Reading the interface between a nanobody and an Smr domain-containing protein

The surface this nanobody covers on its target, an Smr domain-containing protein, centers on a helix that mixes charged, polar and hydrophobic side chains. It extends to a strand on one side and to a loop and short helical stretch on the other.

Target sequence: MGAVKVKEINLERGKPAVDEAMRKFVNELTTAKRMGFRALVVVHGYGSSGVGGTIKIALQSKLKEGSLRGVIRDYAGGEEWINCKRRFIEVCPQLKDFSTYVEGNRGLTVILLKS

Starting nanobody sequence: EVQLVESGGGVVQPGGSLRLSCAASGFTISYYSMYWYRQAAGIERELIASITSLGDTDYVDSVKGRFTISRDNSENTMYLQMNSLRAEDTGLYYCAKYDPTGIDPVTGTFILERVWGQGTLVTVSS

Predicted complex (target, then binder):
């Protein structure tokens, strides 16, 4: 694999239904793991009036279940980044380059992959 | 019935080009991540390129800048454009579909259904 260890993916592009967005997430996660990425920056949006909020809820509910513990090491929403960024960057130093973009952004979730 | 059929392989001189096709039937290619692999004699099958359901492409270093993966959703076909071919590119080329159908509750990893094509032979020789 190349030197790039962080991949940004956008689940709200095209304004998909929540089930479609989650199918895309699973396929993107599978590919990222196989291609050797260490972290994902997942763009899902937020808010009660758009698809972004429902995609966020579905994604974070899936992550909270813990069913993907063999693939996912950790996750944090952008609103939680200030509290966890040191820990995440220790595992994946390339996330330092994304920190300003992520911090405080309720439309993003950062996911650390297991190696 | 889900099938993948590769075509477009052949014999070319070093520096030449080939375009491989992967025709899919029984499923919609754009809903899945699709992959190209190659296998040289005596070596295990090597992943070389991917295209995701979102259209993002990734490549291993040995082919980056020379090979381009793409798809045509109206023809339900994926392609691999191979330029600046080298002798070490010789081998059988396979396309693959991966379908994560579940999660193993013991390991917490994906249960993957794989579909492979039959392969198309690429020979780069002077």
């Amino acid at each position: 694999m190349g030197a790039v260890k962080v991949k940004e993916i956008n689940l709200e592009r095209g304004k998909p239904a929540v089930d479609e967005a989650m199918r895309k997430f699973v396929n993107e996660l599978t590919t990222a793991k196989r291609m050797g990425f260490r972290a994902l920056v997942v763009v899902h949006g937020y808010g009660s009036s758009g698809v972004g909020g429902t995609i966020k809820i579905a994604l974070q509910s899936k992550l909270k279940e813990g069913s993907l513990r063999g693939v996912i090491r950790d996750y944090a929403g952008g609103e939680e980044w200030i509290n966890c960024k040191r820990r995440f960057i220790e595992v994946c130093p390339q996330l330092k380059d994304f920190s300003t973009y992520v911090e405080g952004n309720r439309g993003l979730t950062v996911i650390l992959l297991k190696s | 019935e889900v099938q993948l059929v590769e075509s477009g392989g052949g014999v070319v001189q070093p520096g030449g080009s080939l375009r491989l096709s992967c025709a899919a039937s029984g499923f919609t290619i754009s809903y899945y991540s699709m992959y190209w692999y190659r296998q040289a004699a005596g070596i295990e099958r090597e992943l070389i390129a991917s295209i995701t359901s979102l259209g993002d492409t990734d490549y291993v270093d040995s082919v980056k800048g020379r090979f381009t993966i793409s798809r045509d959703n109206s023809e339900n076909t994926m392609y691999l454009q191979m330029n600046s071919l080298r002798a070490e590119d010789t081998g059988l080329y396979y396309c693959a579909k991966y379908d994560p159908t579940g999660i193993d509750p013991v390991t917490g990893t994906f249960i993957l259904e794989r579909v492979w094509g039959q392969g198309t032979l690429v020979t780069v020789s002077s």

Residues are numbered sequentially along each chain, not by an antibody scheme. Every structure and binding effect described here is computed rather than measured. Each variant is made from the best design so far and compared with it.

Do Ile103Leu and Phe110Lys, both in the binder's CDR3, do anything to binding at all?

Result: Yes, they are predicted to weaken it. In the starting design, Phe110 nestles among target Val26, Leu29, Thr30, Leu68 and Val71, while Ile103 rests against target Ser67 and Leu68. The variant cannot be placed reliably on the target. A charged lysine probably suits that largely hydrophobic patch poorly, though this pair does not isolate either mutation.

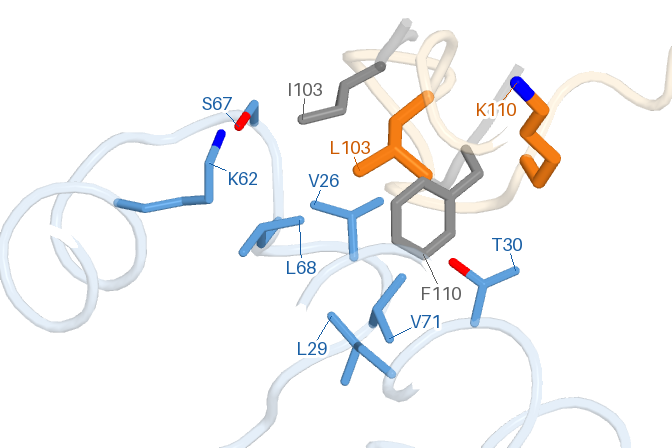
Phe110Lys and Ile103Leu near target Val26, Leu29, Ser67, Leu68 and Val71, with old side chains gray, new ones orange and target residues blue. Here and below, any dashes link polar atoms that lie close in one sampled model; some don't hold up in repeat predictions, and the text doesn't count them.

Does the variant with Ser53Gly and Asp56Ser, in CDR2, lose or gain affinity?

Result: It gains a great deal of predicted affinity, and both mutations are carried forward. Binder Asp56 sits close to target Glu28, two negative charges side by side. Serine removes that likely repulsion and hydrogen bonds to target Lys7. Position 53 only grazes the target before and after, and elsewhere binder Leu112 settles against target Thr30.

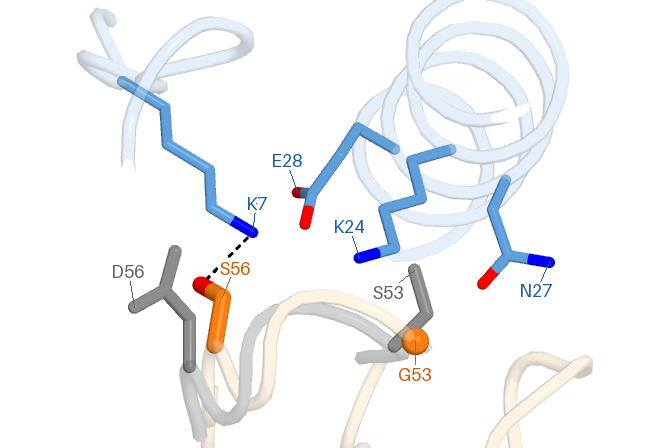
Asp56Ser and Ser53Gly with target Lys7, Lys24, Asn27 and Glu28.

What is the binding verdict on Tyr98Val, in CDR3?

Result: Indifferent, with no real change predicted, so tyrosine stays. Its ring lies against target Arg34, whereas the smaller valine only brushes target Asn27. Other contacts shift both ways: binder Pro100 gains contact with target Thr30, for example, while binder Ser33 loses a hydrogen bond to the target's Asn27 backbone. The ring appears dispensable.

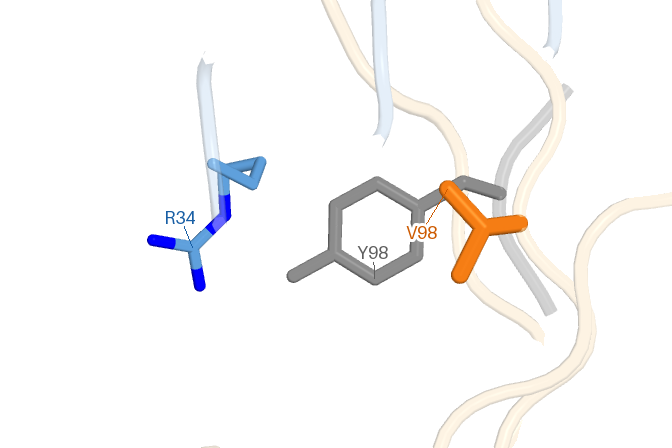
Tyr98Val beside target Arg34.

Do Ser33Leu in CDR1 and Arg114Glu in CDR3 make the binder stick better?

Result: No, they make predicted binding far worse. Binder Ser33 hydrogen bonds to Asn27 and Thr31 on the target helix, and binder Arg114 lies near the similarly charged target Arg34. No trustworthy bound arrangement emerges for the variant. Leucine adds bulk and lacks a hydroxyl, which could outweigh any relief of repulsion at 114, but either mutation may contribute.

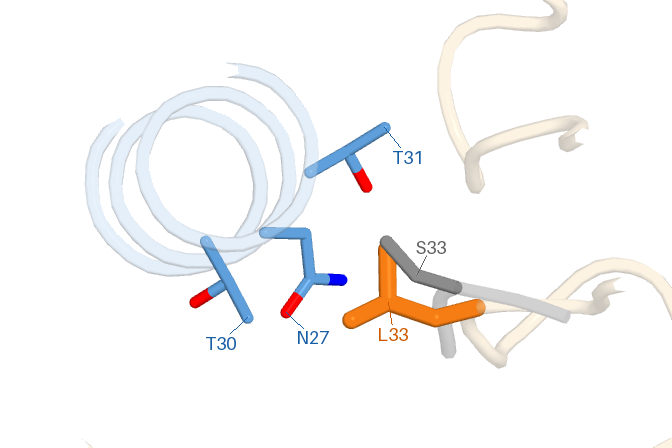
Ser33Leu with target Asn27, Thr30 and Thr31.

Do Ile103Leu and Thr107Leu, in CDR3, have any effect on binding?

Result: Yes, they weaken it in the model. Leu103 keeps the contact with target Leu68 but loses the one with Ser67. Thr107 skims target Arg69 and Gly70, and Leu107 skims only Gly70, so its added hydrophobic surface finds little to cover. Isoleucine's shape may fit better at 103, although that mutation is never tested alone.

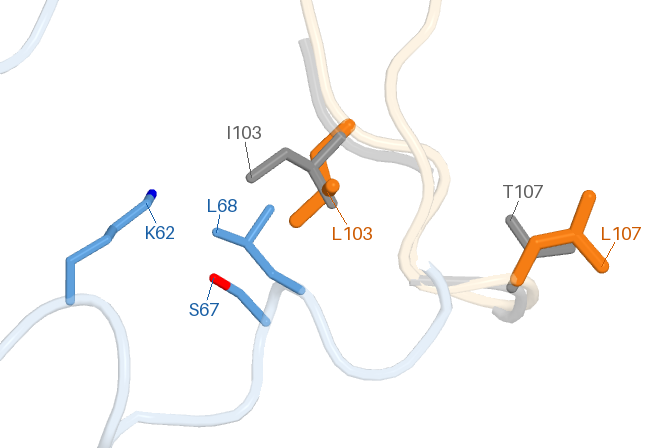
Ile103Leu and Thr107Leu with target Lys62, Ser67 and Leu68.

Does Arg114Asp lose or gain affinity relative to the best design so far?

Result: It is predicted to lose affinity. The mutation removes a positive charge from beside target Arg34, but the aspartate finds no lasting partner on the target. Binder Thr107 also gains a backbone hydrogen bond with target Gly70. These contacts do not explain the loss.

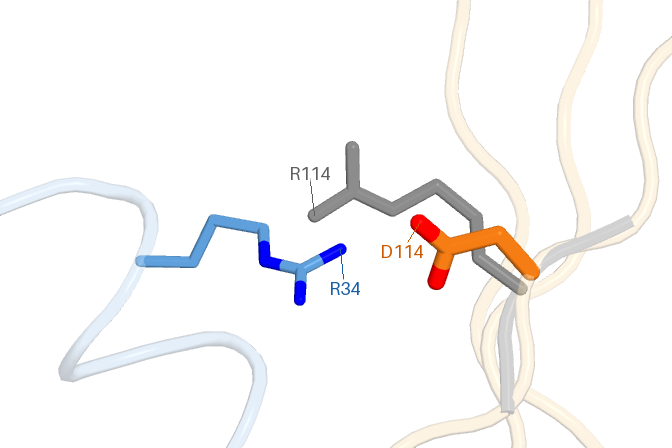
Arg114Asp beside target Arg34.

What is the verdict on Ser33His?

Result: Unfavorable, with much weaker binding expected. The serine's small hydroxyl sits within hydrogen-bonding reach of target Thr31 and the Asn27 backbone. With histidine, the model finds no dependable placement for the binder. Histidine can form hydrogen bonds too, so the likely problem is fitting a ring so close to the helix.

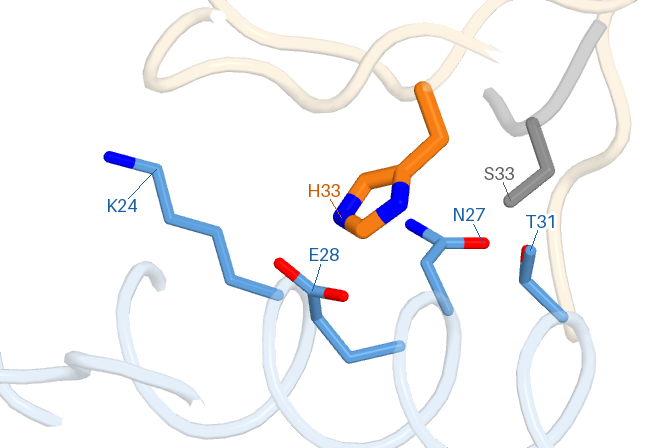
Ser33His with target Lys24, Asn27, Glu28 and Thr31.

Does Phe110Tyr help the binder hold on to the target?

Result: No, computed binding becomes far worse. Tyrosine adds only a hydroxyl to the ring that lies among target Val26, Leu29, Leu68 and Val71, yet the binder's position becomes uncertain. Burying a polar group without a partner is costly, and the space may be tight. Either reading also fits the earlier variant containing Lys110.

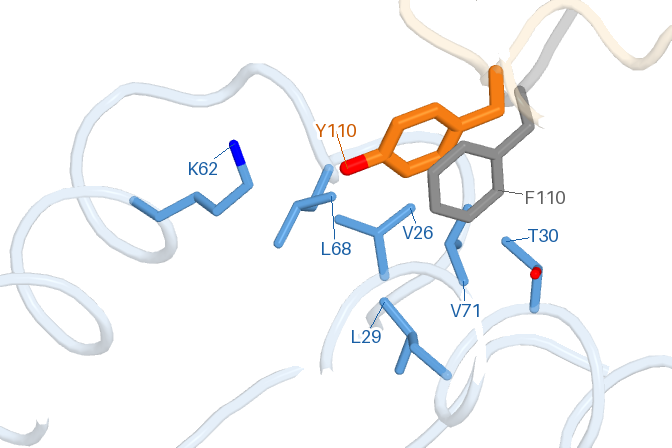
Phe110Tyr with target Val26, Leu29, Thr30, Leu68 and Val71.

Does Tyr35Gln, in CDR1, change binding at all?

Result: Yes, it is predicted to weaken it sharply. Binder Tyr35 hydrogen bonds to target Thr31 and presses against both Thr31 and Arg34. The glutamine variant yields no convincing complex. Its flexible amide could still form hydrogen bonds, which suggests that the broad, flat ring is what is missed.

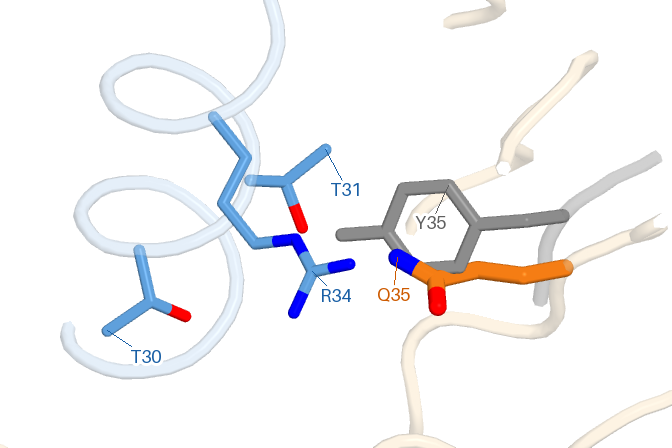
Tyr35Gln with target Thr30, Thr31 and Arg34.

Is affinity lost or gained with Gly53Ser, which restores the starting residue in CDR2?

Result: Predicted affinity is gained, and this becomes the best design so far. Glycine lightly touches target Lys24, and serine lightly touches Asn27 as well. Such faint contacts explain little, though serine may steady the loop. The design now differs from the start only by Asp56Ser, so that mutation accounts for the earlier large gain.

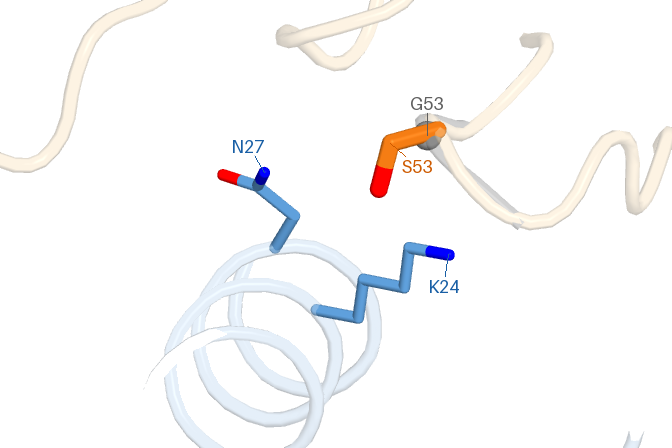
Gly53Ser with target Lys24 and Asn27.

What is the binding verdict on Tyr35Asn together with Asp58Glu, in CDR2?

Result: Unfavorable, with far weaker modelled binding. Binder Asp58 forms a salt bridge with target Lys7 and fits against target Met35 and Phe37. Glutamate keeps the charge but lengthens the side chain, while asparagine removes the ring at binder position 35. The variant has no reliable bound structure, and the loss cannot be divided between the two mutations.

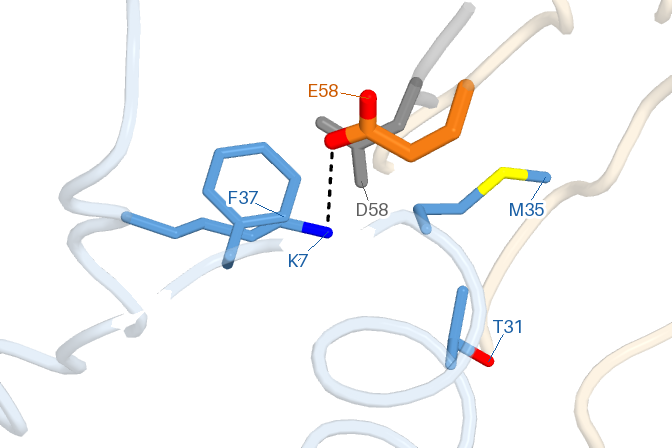
Asp58Glu with target Lys7, Thr31, Met35 and Phe37.

Does Asp58Thr make the binder stick better?

Result: No, it makes predicted binding much worse. Threonine is uncharged and branched, so it cannot reproduce the salt bridge to target Lys7 and may sit differently beside Met35 and Phe37. The model does not settle on a complex. Taken with the previous variant, this suggests that the charge matters, and perhaps aspartate's short reach too.

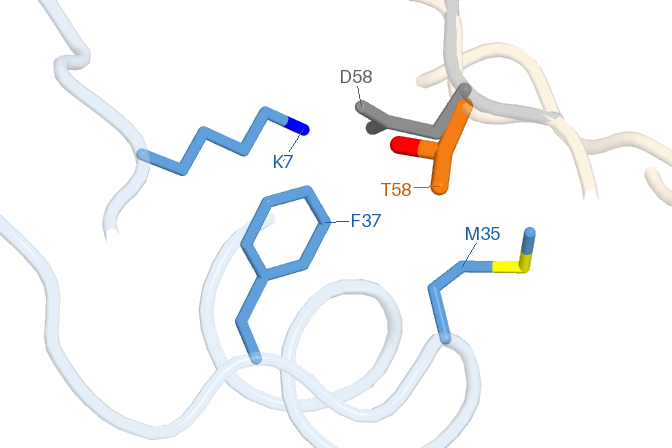
Asp58Thr laid onto the earlier design's pose, with target Lys7, Met35 and Phe37.

Does Gly108Trp, in CDR3, do anything to binding?

Result: Yes, it is expected to weaken it. Tryptophan keeps the backbone hydrogen bond with target Gly70 and adds contact with target Ser67 and Arg69. However, binder Pro105 and Val106 lose their backbone hydrogen bonds to Arg69, and binder Ile103 loses contact with Ser67. The large ring seems to disrupt more than it adds.

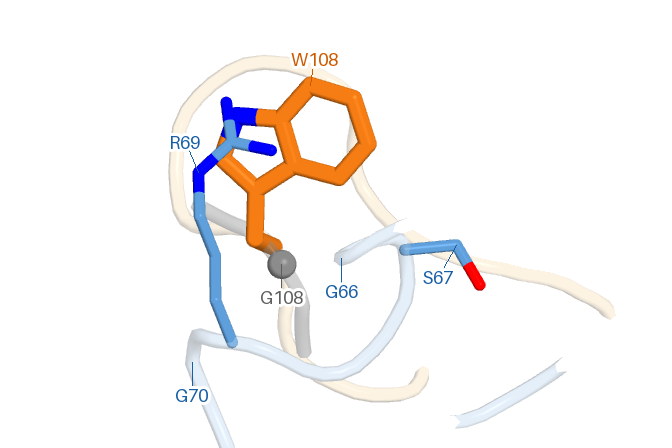
Gly108Trp with target Gly66, Ser67, Arg69 and Gly70.

Does the CDR1 variant with Tyr31Gln and Tyr35His lose or gain affinity?

Result: Neither, by prediction, and both tyrosines stay. The backbone of binder Tyr31 hydrogen bonds to target Arg23 and Asn27, which Gln31 hardly reaches. His35 still leans on target Thr31, but lacks the hydrogen bond to it and the contact with Arg34. Set beside Tyr35Gln, this hints that a ring matters more at 35 than the hydrogen bond, though the second mutation clouds the comparison.

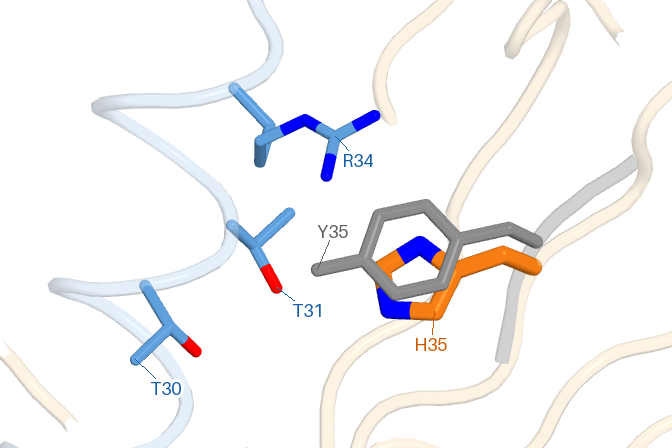
Tyr35His with target Thr30, Thr31 and Arg34.

What is the verdict on Ser33Gln in CDR1 with Pro100His in CDR3?

Result: Unfavorable, with a large drop in computed binding. Glutamine replaces the small serine bonded to target Asn27 and Thr31, and histidine replaces a rigid proline resting on target Val26. No credible placement is found. Crowding at 33 would fit all the larger residues tried there, but losing the proline may also reshape CDR3.

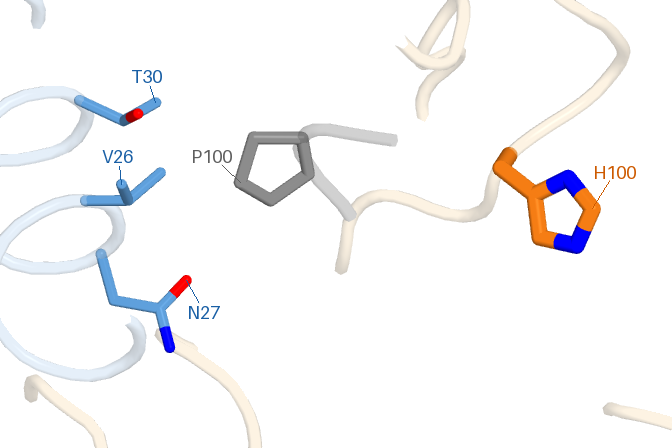
Pro100His laid onto the earlier design's pose, with target Val26, Asn27 and Thr30.

Do Tyr98Val and Arg114Asp together make the binder stick better?

Result: Yes, they improve predicted binding, and both are kept. Arg114 has no stable target contact in the best design so far, whereas Asp114 forms a salt bridge with target Arg34. Val98 lies against that same arginine, as the tyrosine does. Separately, Tyr98Val is neutral and Arg114Asp unfavorable, so the smaller valine may give the two charges room to meet. Those single variants carry Gly53, however, so the comparison is not exact.

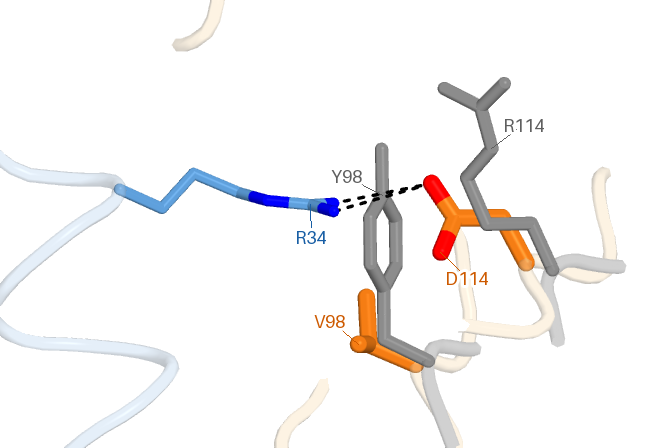
Tyr98Val and Arg114Asp with target Arg34.

The best design overall carries Asp56Ser, Tyr98Val and Arg114Asp. It is predicted to bind far better than the start, and its interface is modelled with confidence.

Final sequence: EVQLVESGGGVVQPGGSLRLSCAASGFTISYYSMYWYRQAAGIERELIASITSLGSTDYVDSVKGRFTISRDNSENTMYLQMNSLRAEDTGLYYCAKVDPTGIDPVTGTFILEDVWGQGTLVTVSS

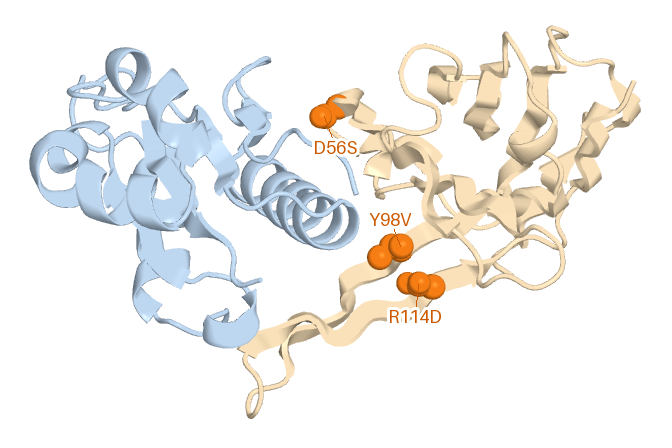
The whole final complex, with the target pale blue, the binder pale orange and the side chains that differ from the start as orange spheres.

What does this target want from a binder? Along its helix, the predictions favor a small hydrogen-bonding serine at binder position 33 and a ring at 35, both facing target Thr31. In CDR2 they favor serine over glycine at 53, a neutral serine at 56 near target Glu28, and aspartate at 58 to pair with target Lys7. In CDR3 they favor phenylalanine at 110 for the hydrophobic patch and glycine at 108, where the loop's backbone bonds to target Arg69 and Gly70. Aspartate at 114 pairs with target Arg34 when valine accompanies it at 98.

The predictions argue against bulk at binder positions 33 and 108, polar groups on the side chain at 110, a negative charge at 56, and leucines at 103 and 107 together. They also argue against giving up the ring at 35 or the aspartate at 58, and against introducing Asp114 on its own.